Biochemist: The target is a DUF1579 domain-containing protein from Gemmatimonas phototrophica.

Target sequence: MIATAALAVPLGGLLLGPQAYAQGAASRVSADRECVGRSAAGPTELSQYDFLVGDWDVTVTMPRSGGQPLVYQATWRNCWIANGYVLMQEWRDPYSTGIELRSFNPETRTWDGHNLYVPTPGAWYVNESVRAGDNMVVTTQSRAPDGAPIVKREIYFAIETRRFEIRTEVSLDGAITWRPGGYRLVATRRSPS

Starting minibinder: MKFDIKEFKKEVKKEFGITLPFDDGVMFDLFFIIALAQDNLSDEQKKRFDEKIDELLEYLKNR

In silico complex, binder last:
């Protein structure tokens, strides 16, 4: 048990009466949520996702075997939160809205990802990601419709200041061989308005 | 007239042998499932499957 709240009223701050606490806390909480910067004190690997920070206009393509591909637009915003240690992603497309949180684990030297999309039943999904050369690779353990284990990966590649791409792959044999996954996308950094 | 996701999933299972794993789905996971499921379909079934998936996509867009 603990710290004692100081009763004494200090200095010229007499206006810090009973309402000062509520206004200070409410102001910090109710202010527009602005991105913070990446932590300078954190692991250097936090910089691996620097390219992703900001607002993106995204074109998603799902190839179709029987006709024209499905093509649609999405928006994607990525911000550092939690004192610059967590990357928060906000995604919106015509079918869903979701978030993802990514944090770097210095013991495994991998990123842990947790995502939730709505209006789903509220299930959180997990993934891992690592830097691979100039790319980021996000890996998810999953199951095929028949229940067999599969590994999915999303490969962020062709990464430039204002543009990157994702391609997807899936493995049916424990990440030994890979075949094309179910979609690709191109992200273009939104111009400042 | 109204889209019923549970009956839709039953129809897909009956006609194509494919189990869609969730009612509302994360689009990205759905795409992987669709890509894998087509491996076992005839060319004729693929066309009908694409039509059924278009119904699902329209439902997801309007929910």
């Amino acid at each position: 048990m603990i710290a004692t709240a100081a009763l004494a009223v200090p200095l010229g701050g007499l206006l810090l009466g009973p309402q000062a606490y509520a206004q200070g806390a409410a102001s910090r909480v109710s202010a527009d949520r602005e991105c913070v910067g990446r932590s300078a004190a954190g692991p250097t690997e936090l910089s691996q996702y620097d390219f992703l920070v900001g607002d993106w206009d995204v074109t998603v393509t799902m190839p179709r075997s029987g006709g024209q591909p499905l093509v649609y637009q999405a928006t994607w915003r990525n911000c550092w939160i939690a004192n610059g240690y967590v990357l928060m992603q906000e995604w919106r497309d015509p079918y869903s809205t979701g978030i993802e949180l990514r944090s770097f684990n210095p013991e495994t030297r991998t990123w842990d990802g947790h995502n939730l999309y709505v209006p789903t039943p509220g299930a959180w999904y997990v993934n891992e990601s690592v830097r691979a050369g100039d790319n980021m690779v996000v890996t998810t353990q999953s199951r095929a419709p028949d229940g067999a284990p599969i590994v999915k990966r999303e490969i962020y590649f062709a990464i430039e200041t204002r543009r990157f791409e994702i391609r997807t792959e899936v493995s049916l044999d424990g990440a030994i061989t890979w075949r094309p996954g179910g979609y690709r996308l191109v992200a273009t950094r939104r111009s400042p308005s | 007239m109204k889209f019923d996701i549970k009956e839709f999933k039953k129809e897909v299972k009956k006609e194509f042998g494919i189990t869609l794993p969730f009612d509302d789905g994360v689009m990205f996971d759905l795409f992987f499932i669709i890509a894998l499921a087509q491996d076992n379909l005839s060319d004729e079934q693929k066309k009908r499957f694409d039509e059924k998936i278009d119904e699902l996509l329209e439902y997801l867009k309007n929910r």

Structural biologist: All the structures and outcomes here are computer predictions, untested by experiment.

Biochemist: What does T19E do? Binder Thr19, in a loop, only grazes target Pro145.

Structural biologist: Predicted affinity is essentially unchanged. Glutamate grazes the same proline, and the starting design remains the parent sequence.

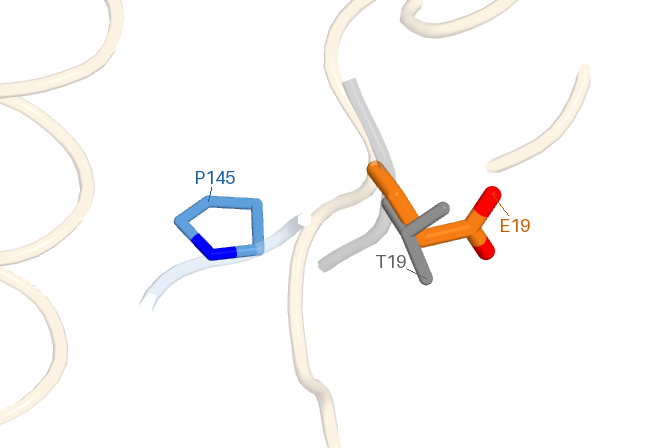
T19E beside Pro145, with the old side chain gray, the new one orange and target residues blue, as in all close-ups. Dashes in these pictures mark polar contacts in a single prediction; the discussion ignores those that don't recur across predictions.

Biochemist: What about F31Y, K46L and D50W? Phe31, in helix 2, nestles among target Met62, Leu70, Tyr72, Gly182 and Tyr183. In helix 3, Lys46 brushes target Ser65, while Asp50 hydrogen-bonds to target Arg64 and Gly66.

Structural biologist: The modelled interaction gets stronger, making this the parent sequence. Tyr31 hydrogen-bonds to target Tyr72 but loses Leu70. Leu46 rests against Ser65, and Trp50 lies along Arg64 and bonds to Ser65's backbone. Better coverage of that target loop may help, though this variant cannot apportion credit.

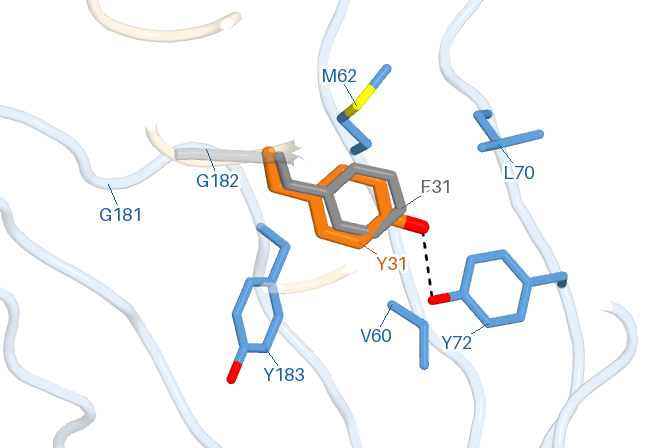
F31Y among target Met62, Leu70, Tyr72 and Tyr183.

Biochemist: And F32T, L36Q and K61A? Phe32 covers target Lys152, Thr168, Val170 and Gly181; Leu36 meets target Val170, Leu172 and Arg179; Lys61 lies against target Pro94 and Tyr95.

Structural biologist: This variant scores below the parent sequence and is dropped. The binder shifts: Thr32 holds only Lys152, Gln36 merely grazes target Pro145, and Ala61 retains just Tyr95. Polar side chains probably cover the greasy Val170 patch poorly.

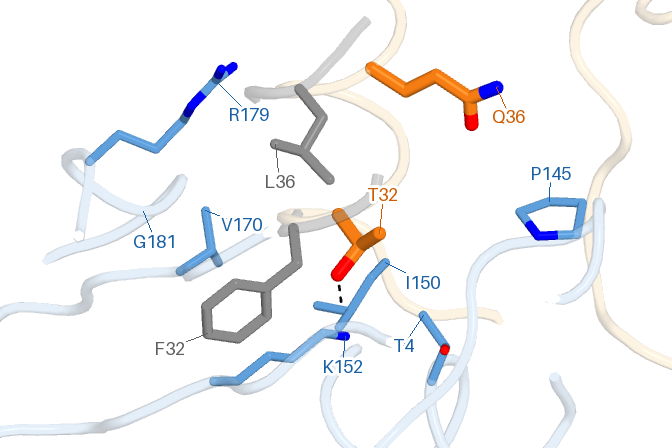
F32T and L36Q near target Pro145, Lys152, Val170 and Arg179.

Biochemist: How do F28M, D54Y and L60Y fare? Phe28 contacts target Trp91, Tyr117 and Tyr183, Asp54 forms a salt bridge with target Arg64, and Leu60 touches target Tyr95.

Structural biologist: Predicted affinity falls sharply, so none is kept. The binder cannot be placed reliably, leaving no new contacts to interpret. Losing an aromatic ring or the salt bridge could each contribute.

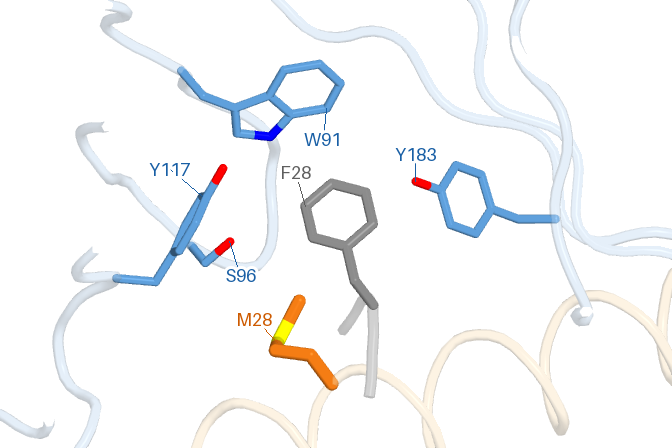
F28M near target Trp91, Tyr117 and Tyr183, with the variant superimposed on the earlier design's pose.

Biochemist: Y31F alone removes the hydroxyl that bonds to target Tyr72. What happens?

Structural biologist: The predicted effect is positive, and this becomes the parent sequence. Phe31 regains target Leu70, suggesting the pocket prefers a nonpolar ring to an extra hydrogen bond. The earlier gain therefore seems to come from K46L, D50W or both.

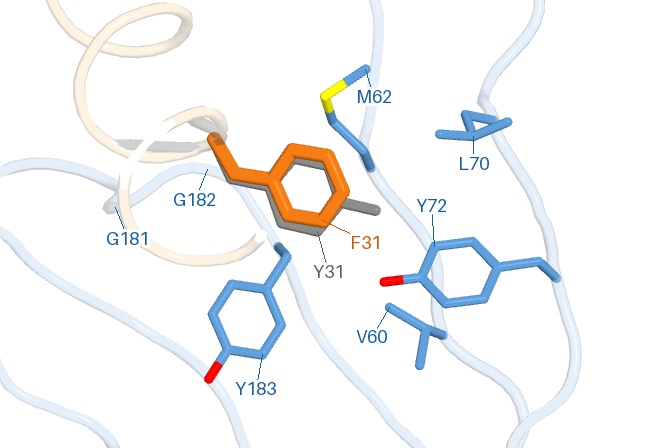
Y31F surrounded by target Met62, Leu70, Tyr72 and Tyr183.

Biochemist: What of V26I, F32T and Q38A? Val26 touches target Tyr117 and Tyr125, Phe32 spans the patch around target Val170, and Gln38 bonds to target Ser65's backbone.

Structural biologist: The modelled interaction weakens, and the parent sequence stays. Ile26 keeps only Tyr125, and Ala38 has no lasting contact. Thr32 bonds to target Gly181's backbone but loses Thr168 and Tyr183. New bonds apparently fail to offset the combined losses.

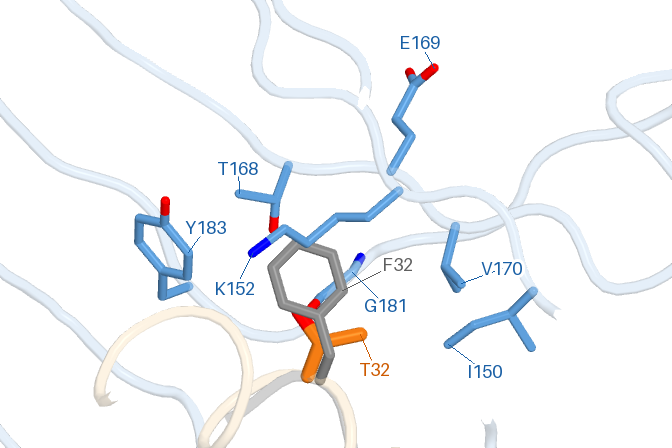
F32T beside target Lys152, Thr168, Val170 and Gly181.

Biochemist: Thr19 now rests against target Pro145. What does T19E do in this setting?

Structural biologist: It scores about level with the parent sequence and is not adopted. Glu19 makes the same contact, so either side chain seems adequate.

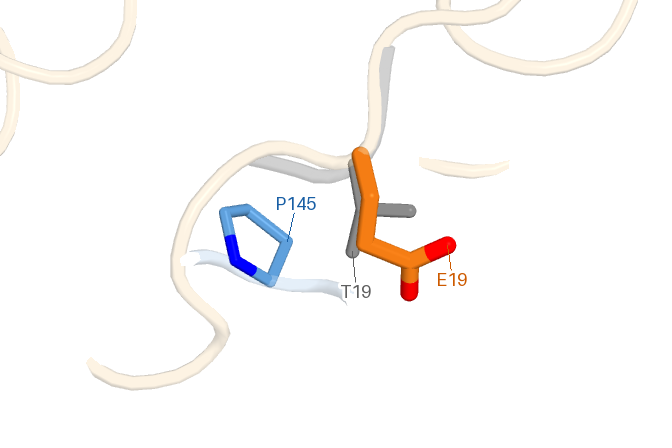
T19E next to target Pro145.

Biochemist: And D24Y, F28Y and D29A? Asp24 skims target Thr120, Phe28 occupies the aromatic cluster at target Trp91, and Asp29 pairs with target Lys152.

Structural biologist: The predicted effect is strongly negative, so all are discarded. The binder moves, with Tyr24 reaching target Ala123 and Tyr125, and Tyr28 leaving its cluster for Tyr125. Ala29 cannot form the salt bridge. Losing two anchors together is a plausible cause.

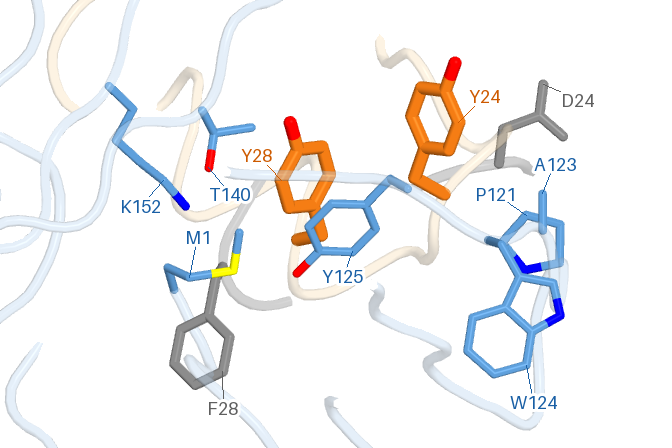
F28Y and D24Y near target Ala123, Trp124 and Tyr125.

Biochemist: What comes of V26E, L36Q and Q38I? Val26 meets target Tyr117 and Tyr125, Leu36 covers target Val170 and Leu172, and Gln38 bonds to target Ser65.

Structural biologist: This scores far below the parent sequence, which stands. Glu26 disengages, Gln36 and Ile38 make only glancing contact, and the repositioned binder's Phe31 loses target Tyr72 and Tyr183. The chemistry looks mismatched: polar groups replace hydrophobic contacts, while isoleucine's side chain cannot hydrogen-bond.

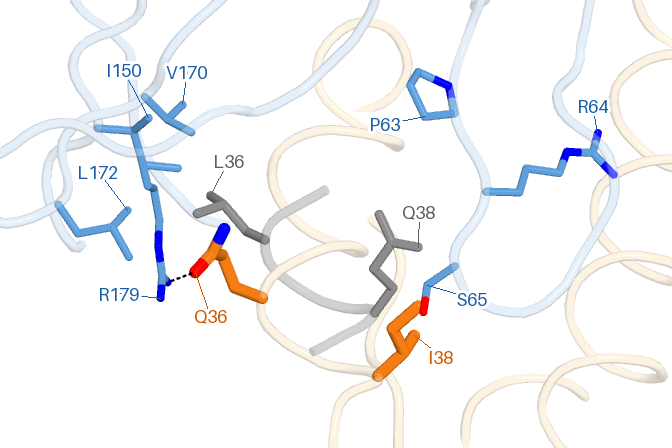
L36Q and Q38I near target Ser65, Val170, Leu172 and Arg179.

Biochemist: Binder Pro21, in a loop, has no consistent target contact. What does P21V do?

Structural biologist: Predicted affinity holds about steady, so the change is left out. Val21 reaches target Pro145 while Leu36 loses target Val170, perhaps an even trade.

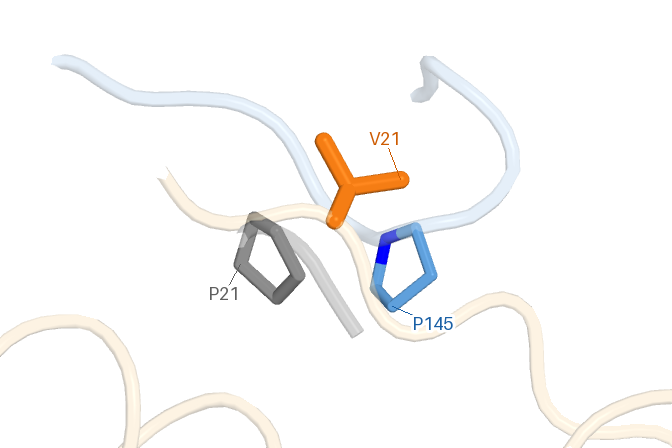
P21V beside target Pro145.

Biochemist: How about I33V, L46Q and L60W? These residues touch target Pro145, Ser65 and Tyr95, respectively.

Structural biologist: Predicted affinity falls, and the parent sequence is retained. Val33 and Trp60 keep their partners, but Gln46 only brushes target Ser65 and Gly66, and Trp50 loses its bond to Ser65. A looser hold on that loop may be responsible.

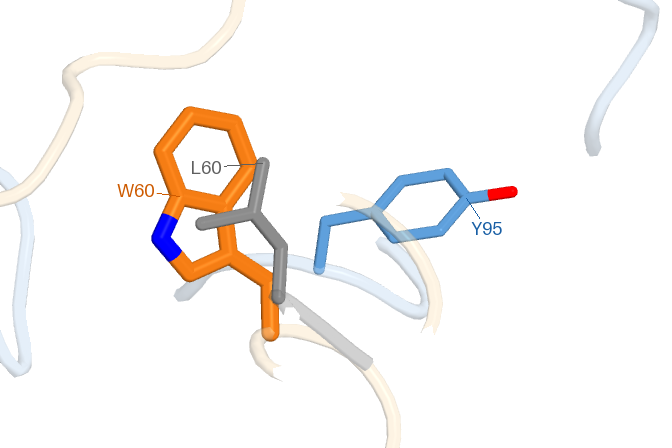
L60W against target Tyr95.

Biochemist: And T19E, F32T and R63L? Thr19 touches target Pro145, Phe32 covers the target's Val170 patch, and Arg63 meets target Pro119.

Structural biologist: The predicted effect is negative, so they are set aside. Glu19 and Leu63 preserve those contacts, but Thr32 scarcely reaches target Lys152 and Val170. The binder shifts, and Phe28 loses target Trp91 and Tyr117. Each F32T variant has scored lower, implicating the missing ring, although the change never appears alone.

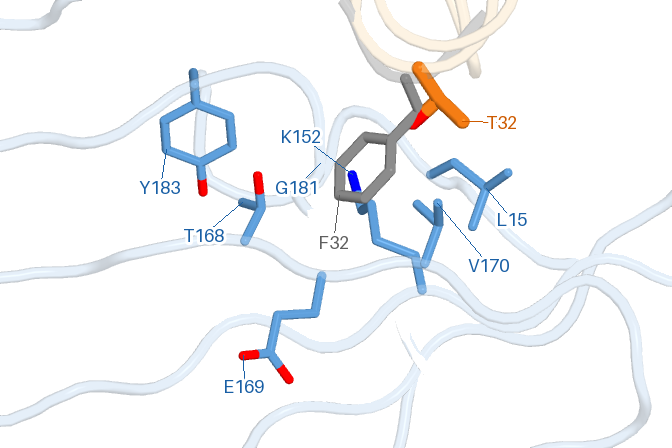
F32T near target Lys152, Thr168, Val170 and Tyr183.

Biochemist: What about L36F, D54E and K61D? Leu36 sits on target Val170 and Leu172, Asp54 pairs with target Arg64, and Lys61 lies across target Pro94 and Tyr95.

Structural biologist: The modelled interaction gets much weaker, and none carries forward. Glu54 maintains the salt bridge, but Asp61 loses Pro94, and Phe36 turns toward target Ala144, Pro145 and Asp146. The ring may fit leucine's place poorly. Leu46 and Trp50 also lose their hold on target Ser65.

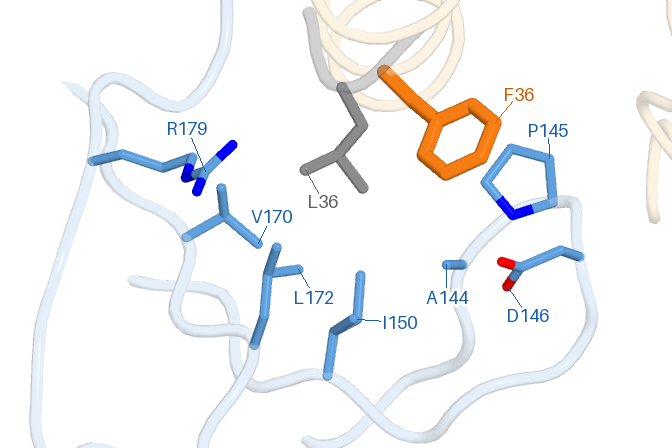
L36F near target Ala144, Pro145, Asp146, Val170 and Leu172.

Biochemist: What happens with T19E, P21V and M27V? Thr19 touches target Pro145, Pro21 has no regular partner, and Met27, in helix 2, meets target Tyr95.

Structural biologist: Predicted affinity rises, giving a new parent sequence. Val21 settles against Pro145 while Glu19 only skims it, and Val27 keeps Tyr95. Binder Asp23 gains a hydrogen bond to target Tyr125, though Phe28 loses target Tyr117. T19E and P21V were each neutral alone, pointing to M27V or the combination, but the contacts offer no clear explanation.

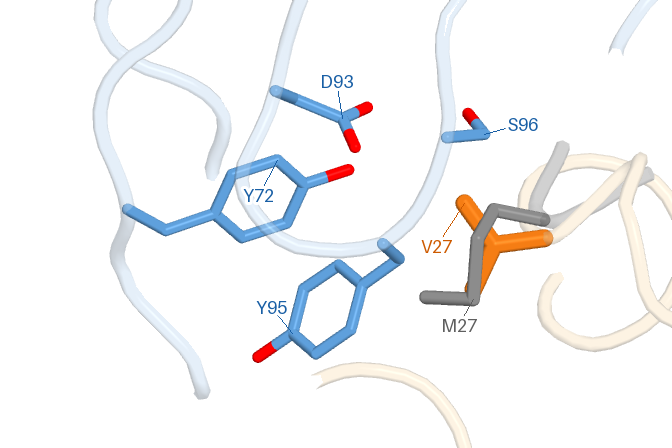
M27V beside target Tyr72, Asp93, Tyr95 and Ser96.

Biochemist: And I33Y, A35G and W50Q? Ile33 touches target Pro145, Ala35 grazes target Pro180, Gly181 and Gly182, and Trp50 lies along target Arg64 and bonds to Ser65.

Structural biologist: The variant scores far below the parent sequence and is dropped. Gln50 keeps Arg64 and adds a bond to Ser65, but Tyr33 and Gly35 lose contact. The binder moves, taking Phe31 off target Leu70 and Tyr72. Glycine may loosen helix 2, though any of these changes could matter.

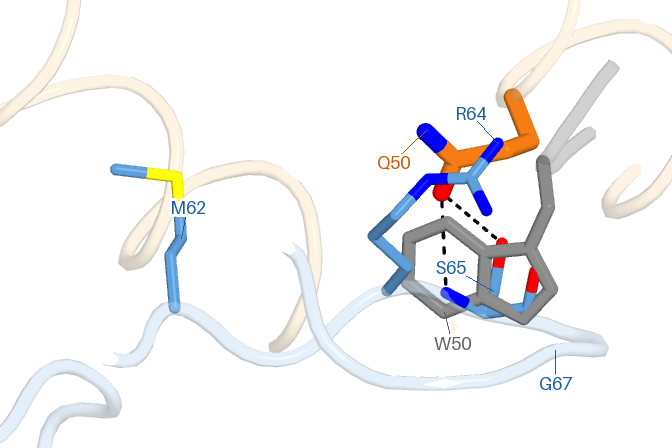
W50Q near target Met62, Arg64, Ser65 and Gly67.

Biochemist: Which design comes out best overall?

Structural biologist: The one carrying T19E, P21V, M27V, K46L and D50W. It scores far above the start, with a confidently predicted interface.

Final sequence: MKFDIKEFKKEVKKEFGIELVFDDGVVFDLFFIIALAQDNLSDEQLKRFWEKIDELLEYLKNR

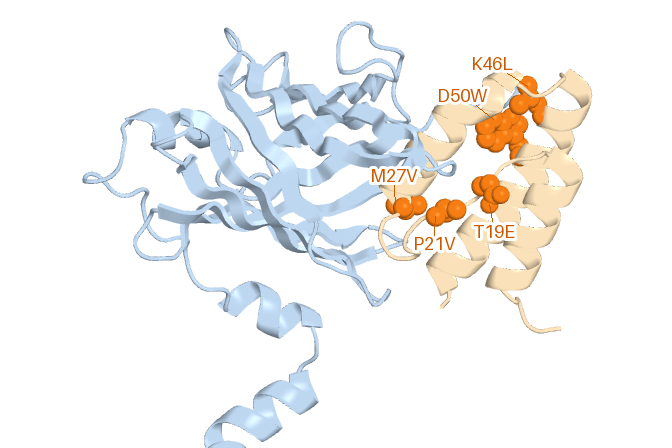
The final complex, with the target pale blue, the binder pale orange and side chains that differ from the start as orange spheres.

Biochemist: So what does this target want from a binder?

Structural biologist: The predictions favor a hydrophobic face on helix 2: Phe28 against target Trp91 and Tyr183, Phe31 in the pocket by target Met62, Leu70 and Tyr72, Phe32 over target Thr168 and Val170, and Leu36 on target Val170 and Leu172. Acidic Asp29 and Asp54 pair with target Lys152 and Arg64.

Around that core, they favor Leu46, Trp50 and hydrogen-bonding Gln38 at the target's Arg64–Ser65 loop. Aliphatic Val21 and Ile33 meet target Pro145, while Val27, Leu57 and Lys61's long side chain meet target Tyr95. Position 19 accepts threonine or glutamate.

They disfavor tyrosine at 31, threonine at 32, glutamine or phenylalanine at 36, and replacing Phe28. Only the preference at 31 rests on an isolated change, so the rest is less certain. Overall, the predictions argue against giving up snug hydrophobic contact for an extra hydrogen bond.